The binder covers a largely helical surface of the chaperone modulatory protein CbpM from Betaproteobacteria, where hydrophobic side chains lie among acidic and basic ones. It is a 72-residue minibinder that makes most of its starting contacts through helix 1.

Target sequence: MRTPNQRHSHEEWEHTTEEVDLKIVQLAVMCNIRLLEPGVINRVLDNDTSLCHSDHQGAFEQLRGMVFLHYEIQKRLAGELGAADAAEVVARVRQHLLVRVGTQLGTPR

Starting binder: MSFLSDEDQLDLLFSLALRMYKKARGKDPEGRRIGKQFIKQLKEIDEEELQKQYPGVDPVEISKLVKAFKKL

Predicted complex (target, then binder):
Amino acid sequence: MRTPNQRHSHEEWEHTTEEVDLKIVQLAVMCNIRLLEPGVINRVLDNDTSLCHSDHQGAFEQLRGMVFLHYEIQKRLAGELGAADAAEVVARVRQHLLVRVGTQLGTPR
Amino acid sequence: MSFLSDEDQLDLLFSLALRMYKKARGKDPEGRRIGKQFIKQLKEIDEEELQKQYPGVDPVEISKLVKAFKKL
Repeated sequence: MRTPNQRHSHEEWEHTTEEVDLKIVQLAVMCNIRLLEPGVINRVLDNDTSLCHSDHQGAFEQLRGMVFLHYEIQKRLAGELGAADAAEVVARVRQHLLVRVGTQLGTPR
Repeated sequence: MSFLSDEDQLDLLFSLALRMYKKARGKDPEGRRIGKQFIKQLKEIDEEELQKQYPGVDPVEISKLVKAFKKL
């Protein structure tokens, strides 16, 4: 295989994840939805339209779609990275954040 | 109701934190504004409240998460 399809697909999925995550935050702001409030993510996925004003229902639908897409992308990344299940994908993302924060603060112990 | 486990919900928040940290340090002014705003919200998280609201996740792991968020 010339350029491994797996590496190319991984890079494409990483880029797509960045755009999807940015859109999630932008759409949540548009809808005045605080994703950090416990339970709110599940209410978005459950199509709880009471979370936002009726004037923003189109943006809410897009937000719900982007959150679903985020998890589909994570599932695909797990396959590309050889992860056995969703828990391993989660562990890899968490580890990446912890390393990045440690490196930025000069304490990579 | 819960289609996502507590762990899955925290993983979205982790992913958003990583991306917004990158945007807050990037070249796009709108991305910087949105990223910094999101990071401020992350730093305001109450560790004990998060542990209470996500009982499906080891409270030690939540403590590590909140400590990492406060260092962003």

All structures and binding changes here are computed, and none has been confirmed by measurement. Each design is made from the template, the best binder so far. Residues belong to the binder unless marked as the target's.

## Design 1

Do M1S, L4M and A68I make a better, worse or equivalent binder?

Result: A better binder is predicted, and it becomes the template. In helix 4, Ala68 only grazes target Val101, whereas the larger Ile68 reaches target Leu97 and Leu98. In the N-terminal loop, Met4 keeps the backbone hydrogen bond to target Asn42 and adds target Ile41 to its contacts. Ser1 remains peripheral. Added hydrophobic contact may outweigh the loss of Glu7's salt bridge to target Arg94.

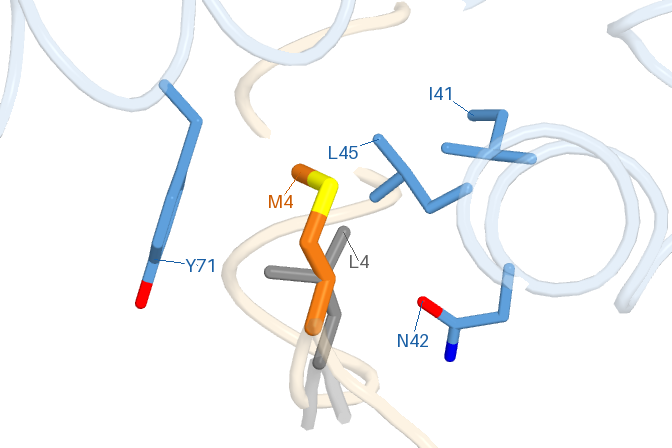
L4M, with the old side chain gray, the new one orange, and target Ile41, Asn42, Leu45 and Tyr71 blue. Here and below, any dashes link polar atoms that lie close in one sampled model; some don't hold up in repeat predictions, and the text doesn't count them.

## Design 2

Is the combination L12I, L18A and M20K favourable or unfavourable for binding?

Result: Strongly unfavourable in the prediction. No reliable pose emerges, so only the template offers clues. There, Leu12 meets target Ile41 and His70, Leu18 meets target Leu97, and Met20 covers target Leu22 and Val25. Reshaping, shortening and charging these helix 1 side chains together probably disrupts their hydrophobic fit.

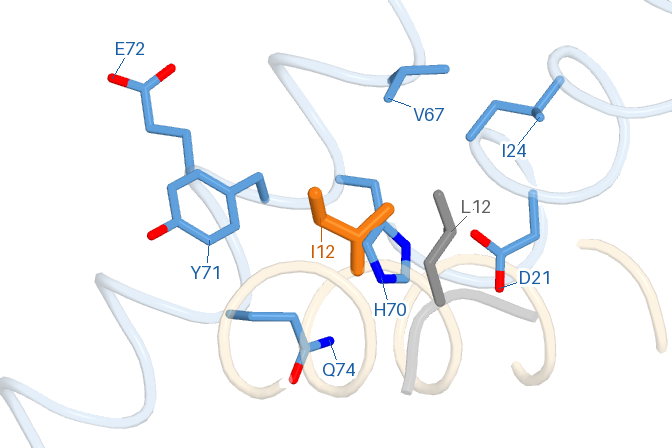
L12I laid onto the template's pose, near target Ile24, Val67, His70 and Tyr71.

## Design 3

What do Q9N, L13A and K22L do to binding?

Result: They weaken predicted binding. Leu13 nestles against target Leu35, Leu36 and Ile41, but alanine only brushes Leu36. Leu22 gives up lysine's salt bridge to target Glu18 and, in a shifted pose, meets target Arg100 and Val101. New hydrogen bonds from Asn9 to target Asn42 and Tyr71 apparently fail to compensate.

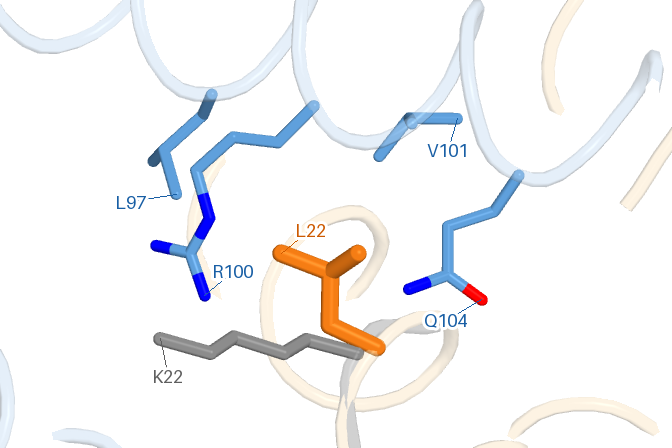
K22L near target Arg100 and Val101, with the template laid onto the new pose.

## Design 4

A colleague expects the variant with D11N, F14L and G31E to bind more poorly than the template. Do you agree?

Result: No, it is predicted to bind more strongly and becomes the template. Asn11 trades aspartate's salt bridge with target Arg94 for hydrogen bonds to that arginine and the backbone of target Val90, while Glu7 regains its own bridge to the arginine. Leu14 lies against target Leu97 and Leu98, leaving phenylalanine's contacts with target Val93 and Arg94. In helix 2, Glu31 reaches target Leu22, where glycine has no steady contact. Any of the three may contribute.

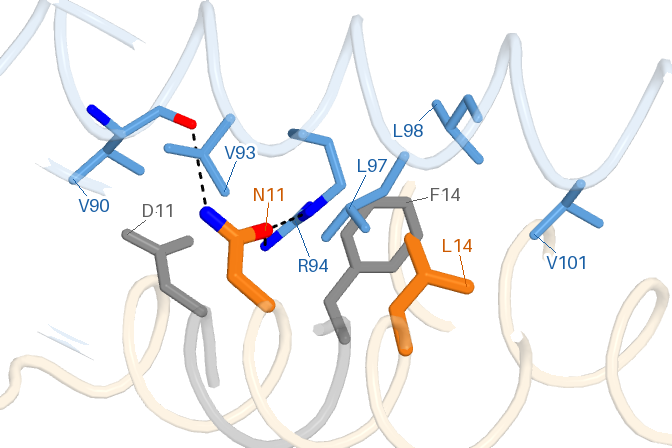
D11N and F14L beside target Val90, Val93, Arg94, Leu97 and Leu98.

## Design 5

What is your verdict on S2L, N11T and L13E: tighter, looser or the same binding?

Result: Looser, as modelled. Glu13 brings a charge to a hydrophobic patch and loses leucine's contact with target Ile41. Thr11 lacks asparagine's hydrogen bonds to target Val90 and Arg94. These costs seem to exceed the benefit of Leu2 reaching target Leu45, Phe68 and Tyr71.

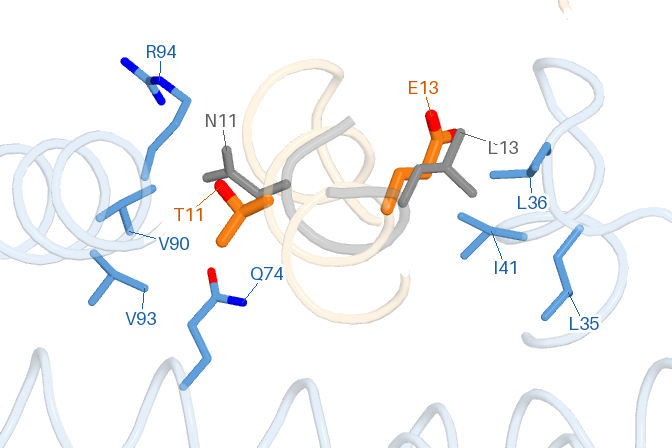
N11T and L13E with target Leu36, Ile41, Gln74, Val93 and Arg94.

## Design 6

Are K23V and E61F predicted to strengthen or weaken binding?

Result: They are predicted to strengthen it, and both enter the template. In helix 4, Glu61 has no steady partner, whereas Phe61 rests against target Arg94, whose flat, charged group can suit an aromatic ring. Val23 largely withdraws from lysine's contacts with target Glu18 and Leu22. The ring is a plausible source of the gain, though neither replacement is tested alone.

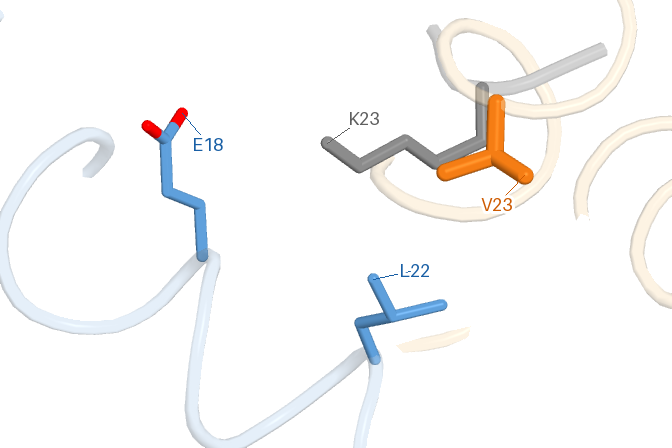
K23V beside target Glu18 and Leu22.

## Design 7

How do you rate M4H with L13M: better, worse or equivalent?

Result: Equivalent in the prediction, so the template stays. His4 keeps the backbone hydrogen bond to target Asn42 and exchanges contact with target Tyr71 for a hydrogen bond to target Asp46. Met13 loses target Leu35 but still covers target Leu36 and Ile41, which may preserve enough hydrophobic contact.

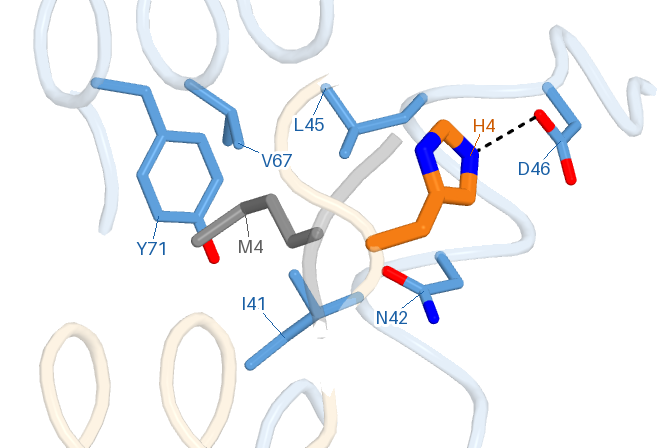
M4H among target Asn42, Leu45, Asp46 and Tyr71.

## Design 8

Are L12N, S15A and R19E together favourable or unfavourable?

Result: Highly unfavourable, as computed. The binder cannot be placed with confidence, but the template suggests reasons. Ala15 cannot make serine's hydrogen bond to target Asp21. Glu19 would put a negative charge where arginine lies against target Glu18 and Asp21. Asn12 makes the side chain facing target Ile41 and His70 polar.

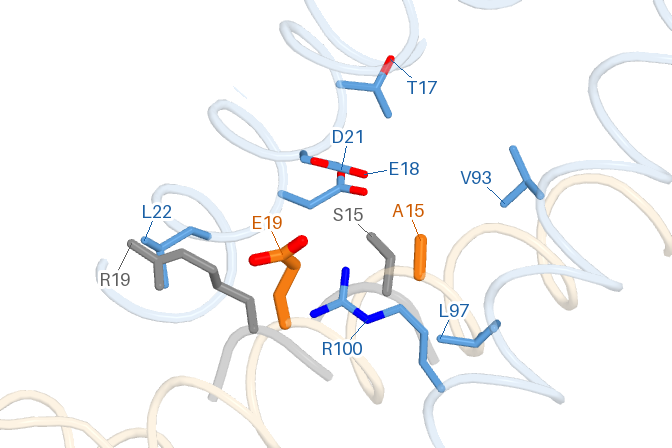
R19E and S15A near target Thr17, Glu18 and Asp21.

## Design 9

What happens to binding with F3I, M20F and I68L?

Result: Predicted binding weakens greatly, and no dependable pose is found. In the template, Phe3 touches target Leu45 and Phe68, Met20 touches target Leu22 and Val25, and Ile68 touches target Val101 and Pro108. All three stay hydrophobic, so shape may be the problem, but the responsible replacement cannot be identified.

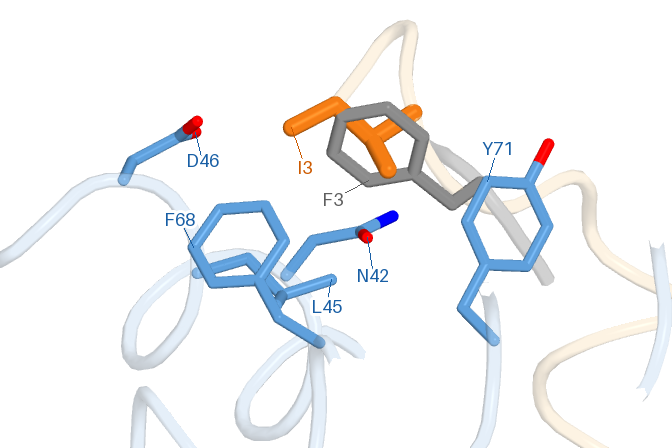
F3I near target Leu45, Phe68 and Tyr71.

## Design 10

Is it true, as a colleague thinks, that L10I, F61L and I68L give poorer binding than the template?

Result: Yes, the prediction agrees. Position 10 has no steady target contact either way. Leu61 still meets target Arg94, but without a ring, and Leu68 exchanges target Pro108 for target Leu105. Helix 1 also loses contacts, including Asn11 with target Leu97 and Leu14 with target Val101. Even conservative replacements may thus disturb packing elsewhere.

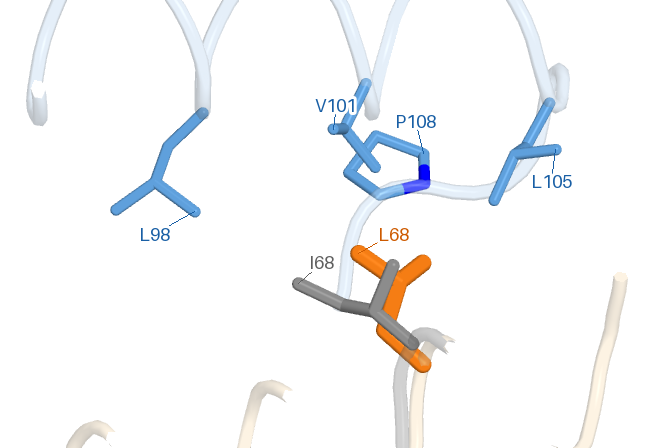
I68L beside target Val101, Leu105 and Pro108.

## Design 11

Is binding tighter, looser or the same with S1Y, S15Y and Y54L?

Result: Far looser, as modelled. Ser15 hydrogen-bonds to target Asp21, whereas the bulky Tyr15 lies against target His70, Gln74 and Val93. Asn11 loses its bond to the backbone of target Val90, suggesting that the ring unsettles helix 1. Leu54 also gives up tyrosine's contact with target Pro38, while position 1 stays marginal.

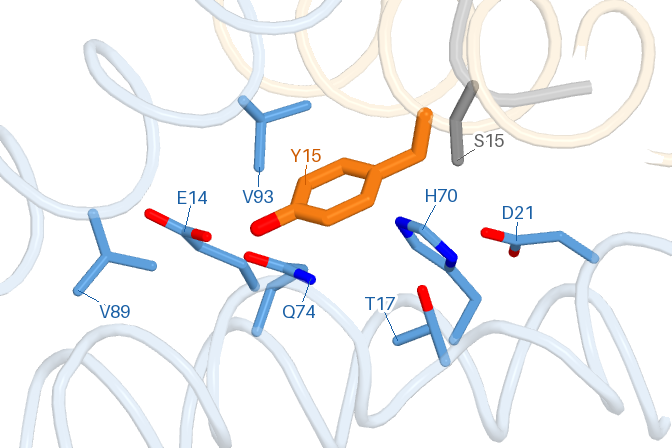
S15Y among target Asp21, His70, Gln74 and Val93.

## Design 12

Is the variant with S15R and I68M predicted to strengthen or weaken binding?

Result: It is predicted to weaken it sharply. Arg15 forms a salt bridge with target Glu14 but gives up serine's bond to target Asp21. Hydrogen bonds from Asp8 to target Tyr71 and Asn11 to target Val90 also vanish, and Met68 exchanges target Pro108 for target Leu98. Bulk at position 15 again seems costly, even with a complementary charge.

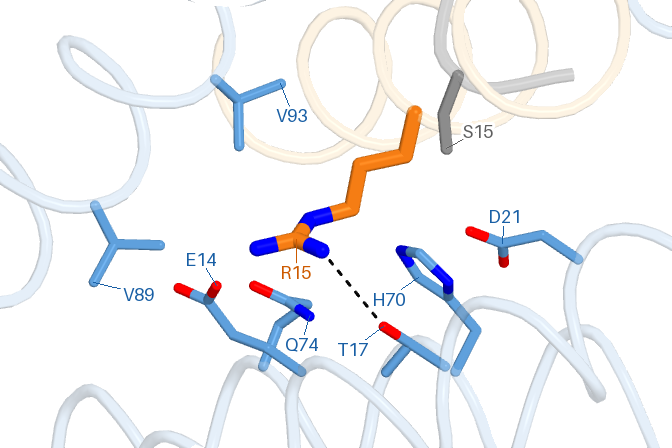
S15R near target Glu14, Asp21 and His70.

## Design 13

Do S1Y and N11I give a better, worse or equivalent binder?

Result: A far worse binder is predicted. The Ile11 side chain cannot hydrogen-bond to the backbone of target Val90, and it loses asparagine's contacts with target Val93 and Leu97. Tyr1 finds no steady partner, and nearby Phe3 leaves target Leu45 and Phe68, so either replacement could be responsible.

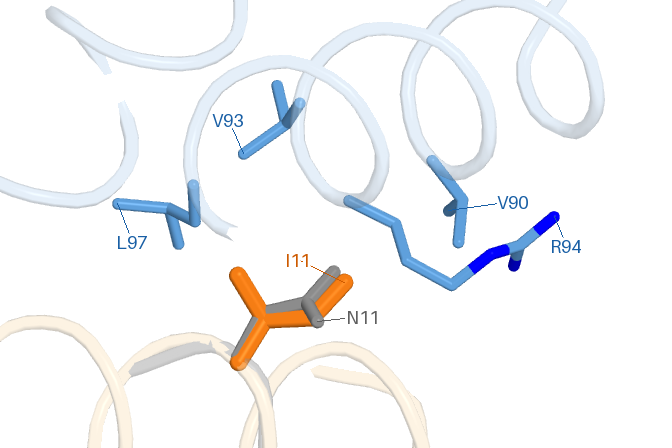
N11I beside target Val90, Val93, Arg94 and Leu97.

## Design 14

Would you call L13V with L16Y favourable or unfavourable?

Result: Very unfavourable in the prediction. The shorter Val13 no longer reaches target Ile41. Tyr16 keeps leucine's contacts with target Asp21, Ile24 and Val25 and adds target Leu35. Gln9 gains hydrogen bonds to the backbone of that target loop, while Asp8 leaves target Tyr71. The changed side-chain sizes may seat helix 1 less well despite the new bonds.

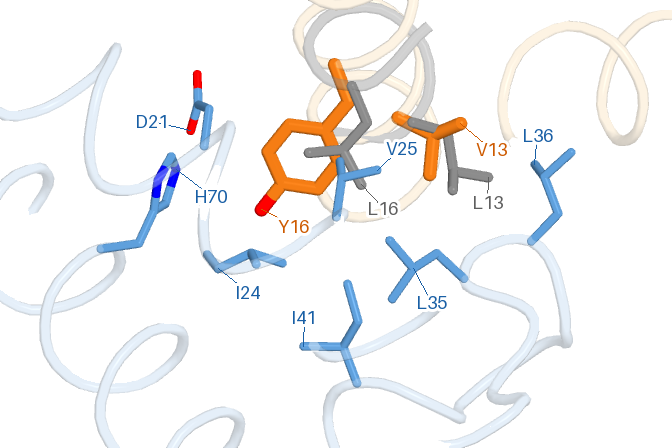
L16Y and L13V with target Ile24, Val25, Leu35, Leu36 and Ile41.

## Design 15

What effect do F3Y and V23L have on binding?

Result: Nothing notable; predicted binding holds steady and the template stays. Tyr3 only skims the target, giving up phenylalanine's packing against target Leu45 and Phe68. Leu23 makes fuller contact than valine with target Leu22, which Glu31 leaves. The gains and losses may cancel.

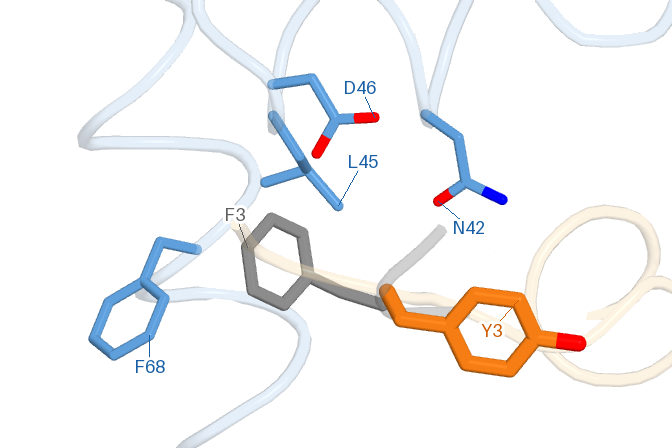
F3Y near target Asn42, Leu45 and Phe68.

## Design 16

A colleague suspects that F61V with K64Y binds more poorly than the template. What is your opinion?

Result: Yes, poorer binding is predicted. Val61 touches target Val90 in place of the ring's contact with target Arg94, and Tyr64 loses lysine's contact with target Pro108. Glu7 and Asn11 both lose their hold on target Val90, so these helix 4 replacements appear to disturb helix 1 too.

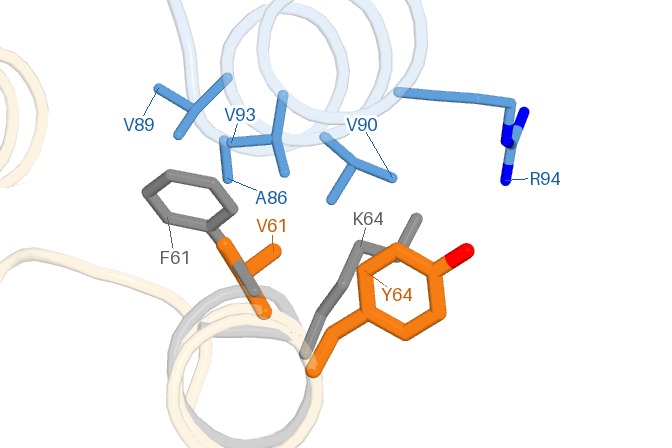
K64Y and F61V near target Val90 and Arg94, with the template laid onto the new pose.

## Design 17

Do N11D, F61I and I68A leave binding tighter, looser or the same?

Result: Looser, as computed. Asp11 only grazes target Arg94 despite their opposite charges, and lacks the amide that can donate a hydrogen bond to the backbone of target Val90. Ile61 loses contact with target Arg94, and the small Ala68 no longer reaches target Pro108. Each loss may contribute.

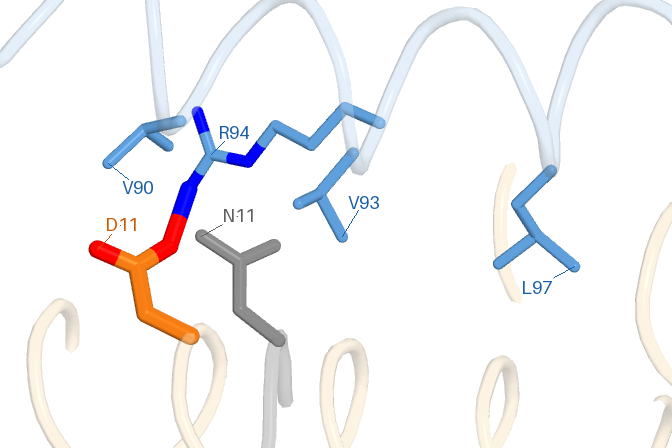
N11D beside target Val90, Val93 and Arg94.

## Design 18

Are L13I, Q53A and Y54F expected to strengthen or weaken binding?

Result: Neither; predicted binding stays about the same, and the template is kept. Ile13 loses target Leu35 but retains target Leu36 and Ile41, as methionine does. Ala53 still touches target Pro38 while Phe54 loses it, suggesting that tyrosine's contact there is dispensable.

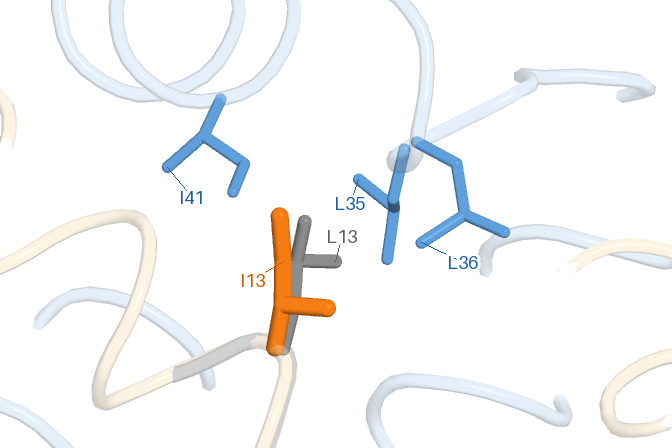
L13I beside target Leu35, Leu36 and Ile41.

## What the target wants

Design 6 is the best overall, with far better predicted binding than the start and a confidently modelled interface. It carries M1S, L4M, D11N, F14L, K23V, G31E, E61F and A68I.

Final binder: SSFMSDEDQLNLLLSLALRMYKVARGKDPEERRIGKQFIKQLKEIDEEELQKQYPGVDPVFISKLVKIFKKL

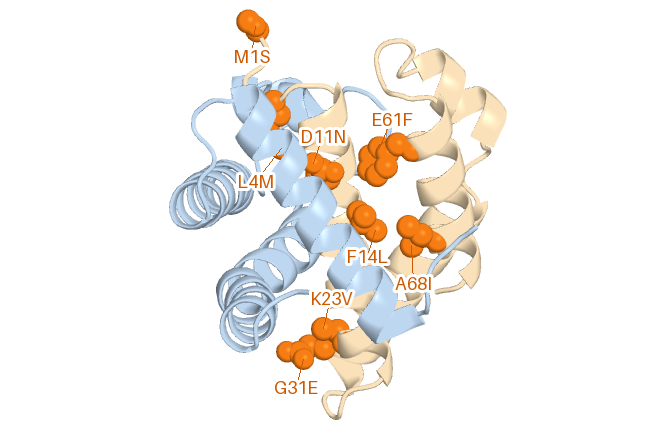
The final complex, with the target pale blue, the binder pale orange and side chains that differ from the start as orange spheres.

Because replacements come in groups, preferences at single positions are inferences. The predictions favour a hydrophobic face on helix 1: Leu12, Leu13, Leu16 and Met20 against the patch around target Val25 and Ile41, with Leu14 reaching target Leu97 and Val101. Position 13 appears to accept methionine or isoleucine, both of which still reach target Ile41. Among polar residues, they favour a small Ser15 bonded to target Asp21, Asn11 bonded to the backbone of target Val90, and Arg19 beside acidic target Glu18 and Asp21.

Around this core, they favour Met4 against target Leu45 and Tyr71, aromatic Phe61 against target Arg94, and Ile68 against target Val101 and Pro108. Positions 4, 23, 53 and 54 allow some variation. The predictions argue against bulk at 15 or 16, a short or charged side chain at 13, an acid at 19, and giving up the amide at 11 or the ring at 61.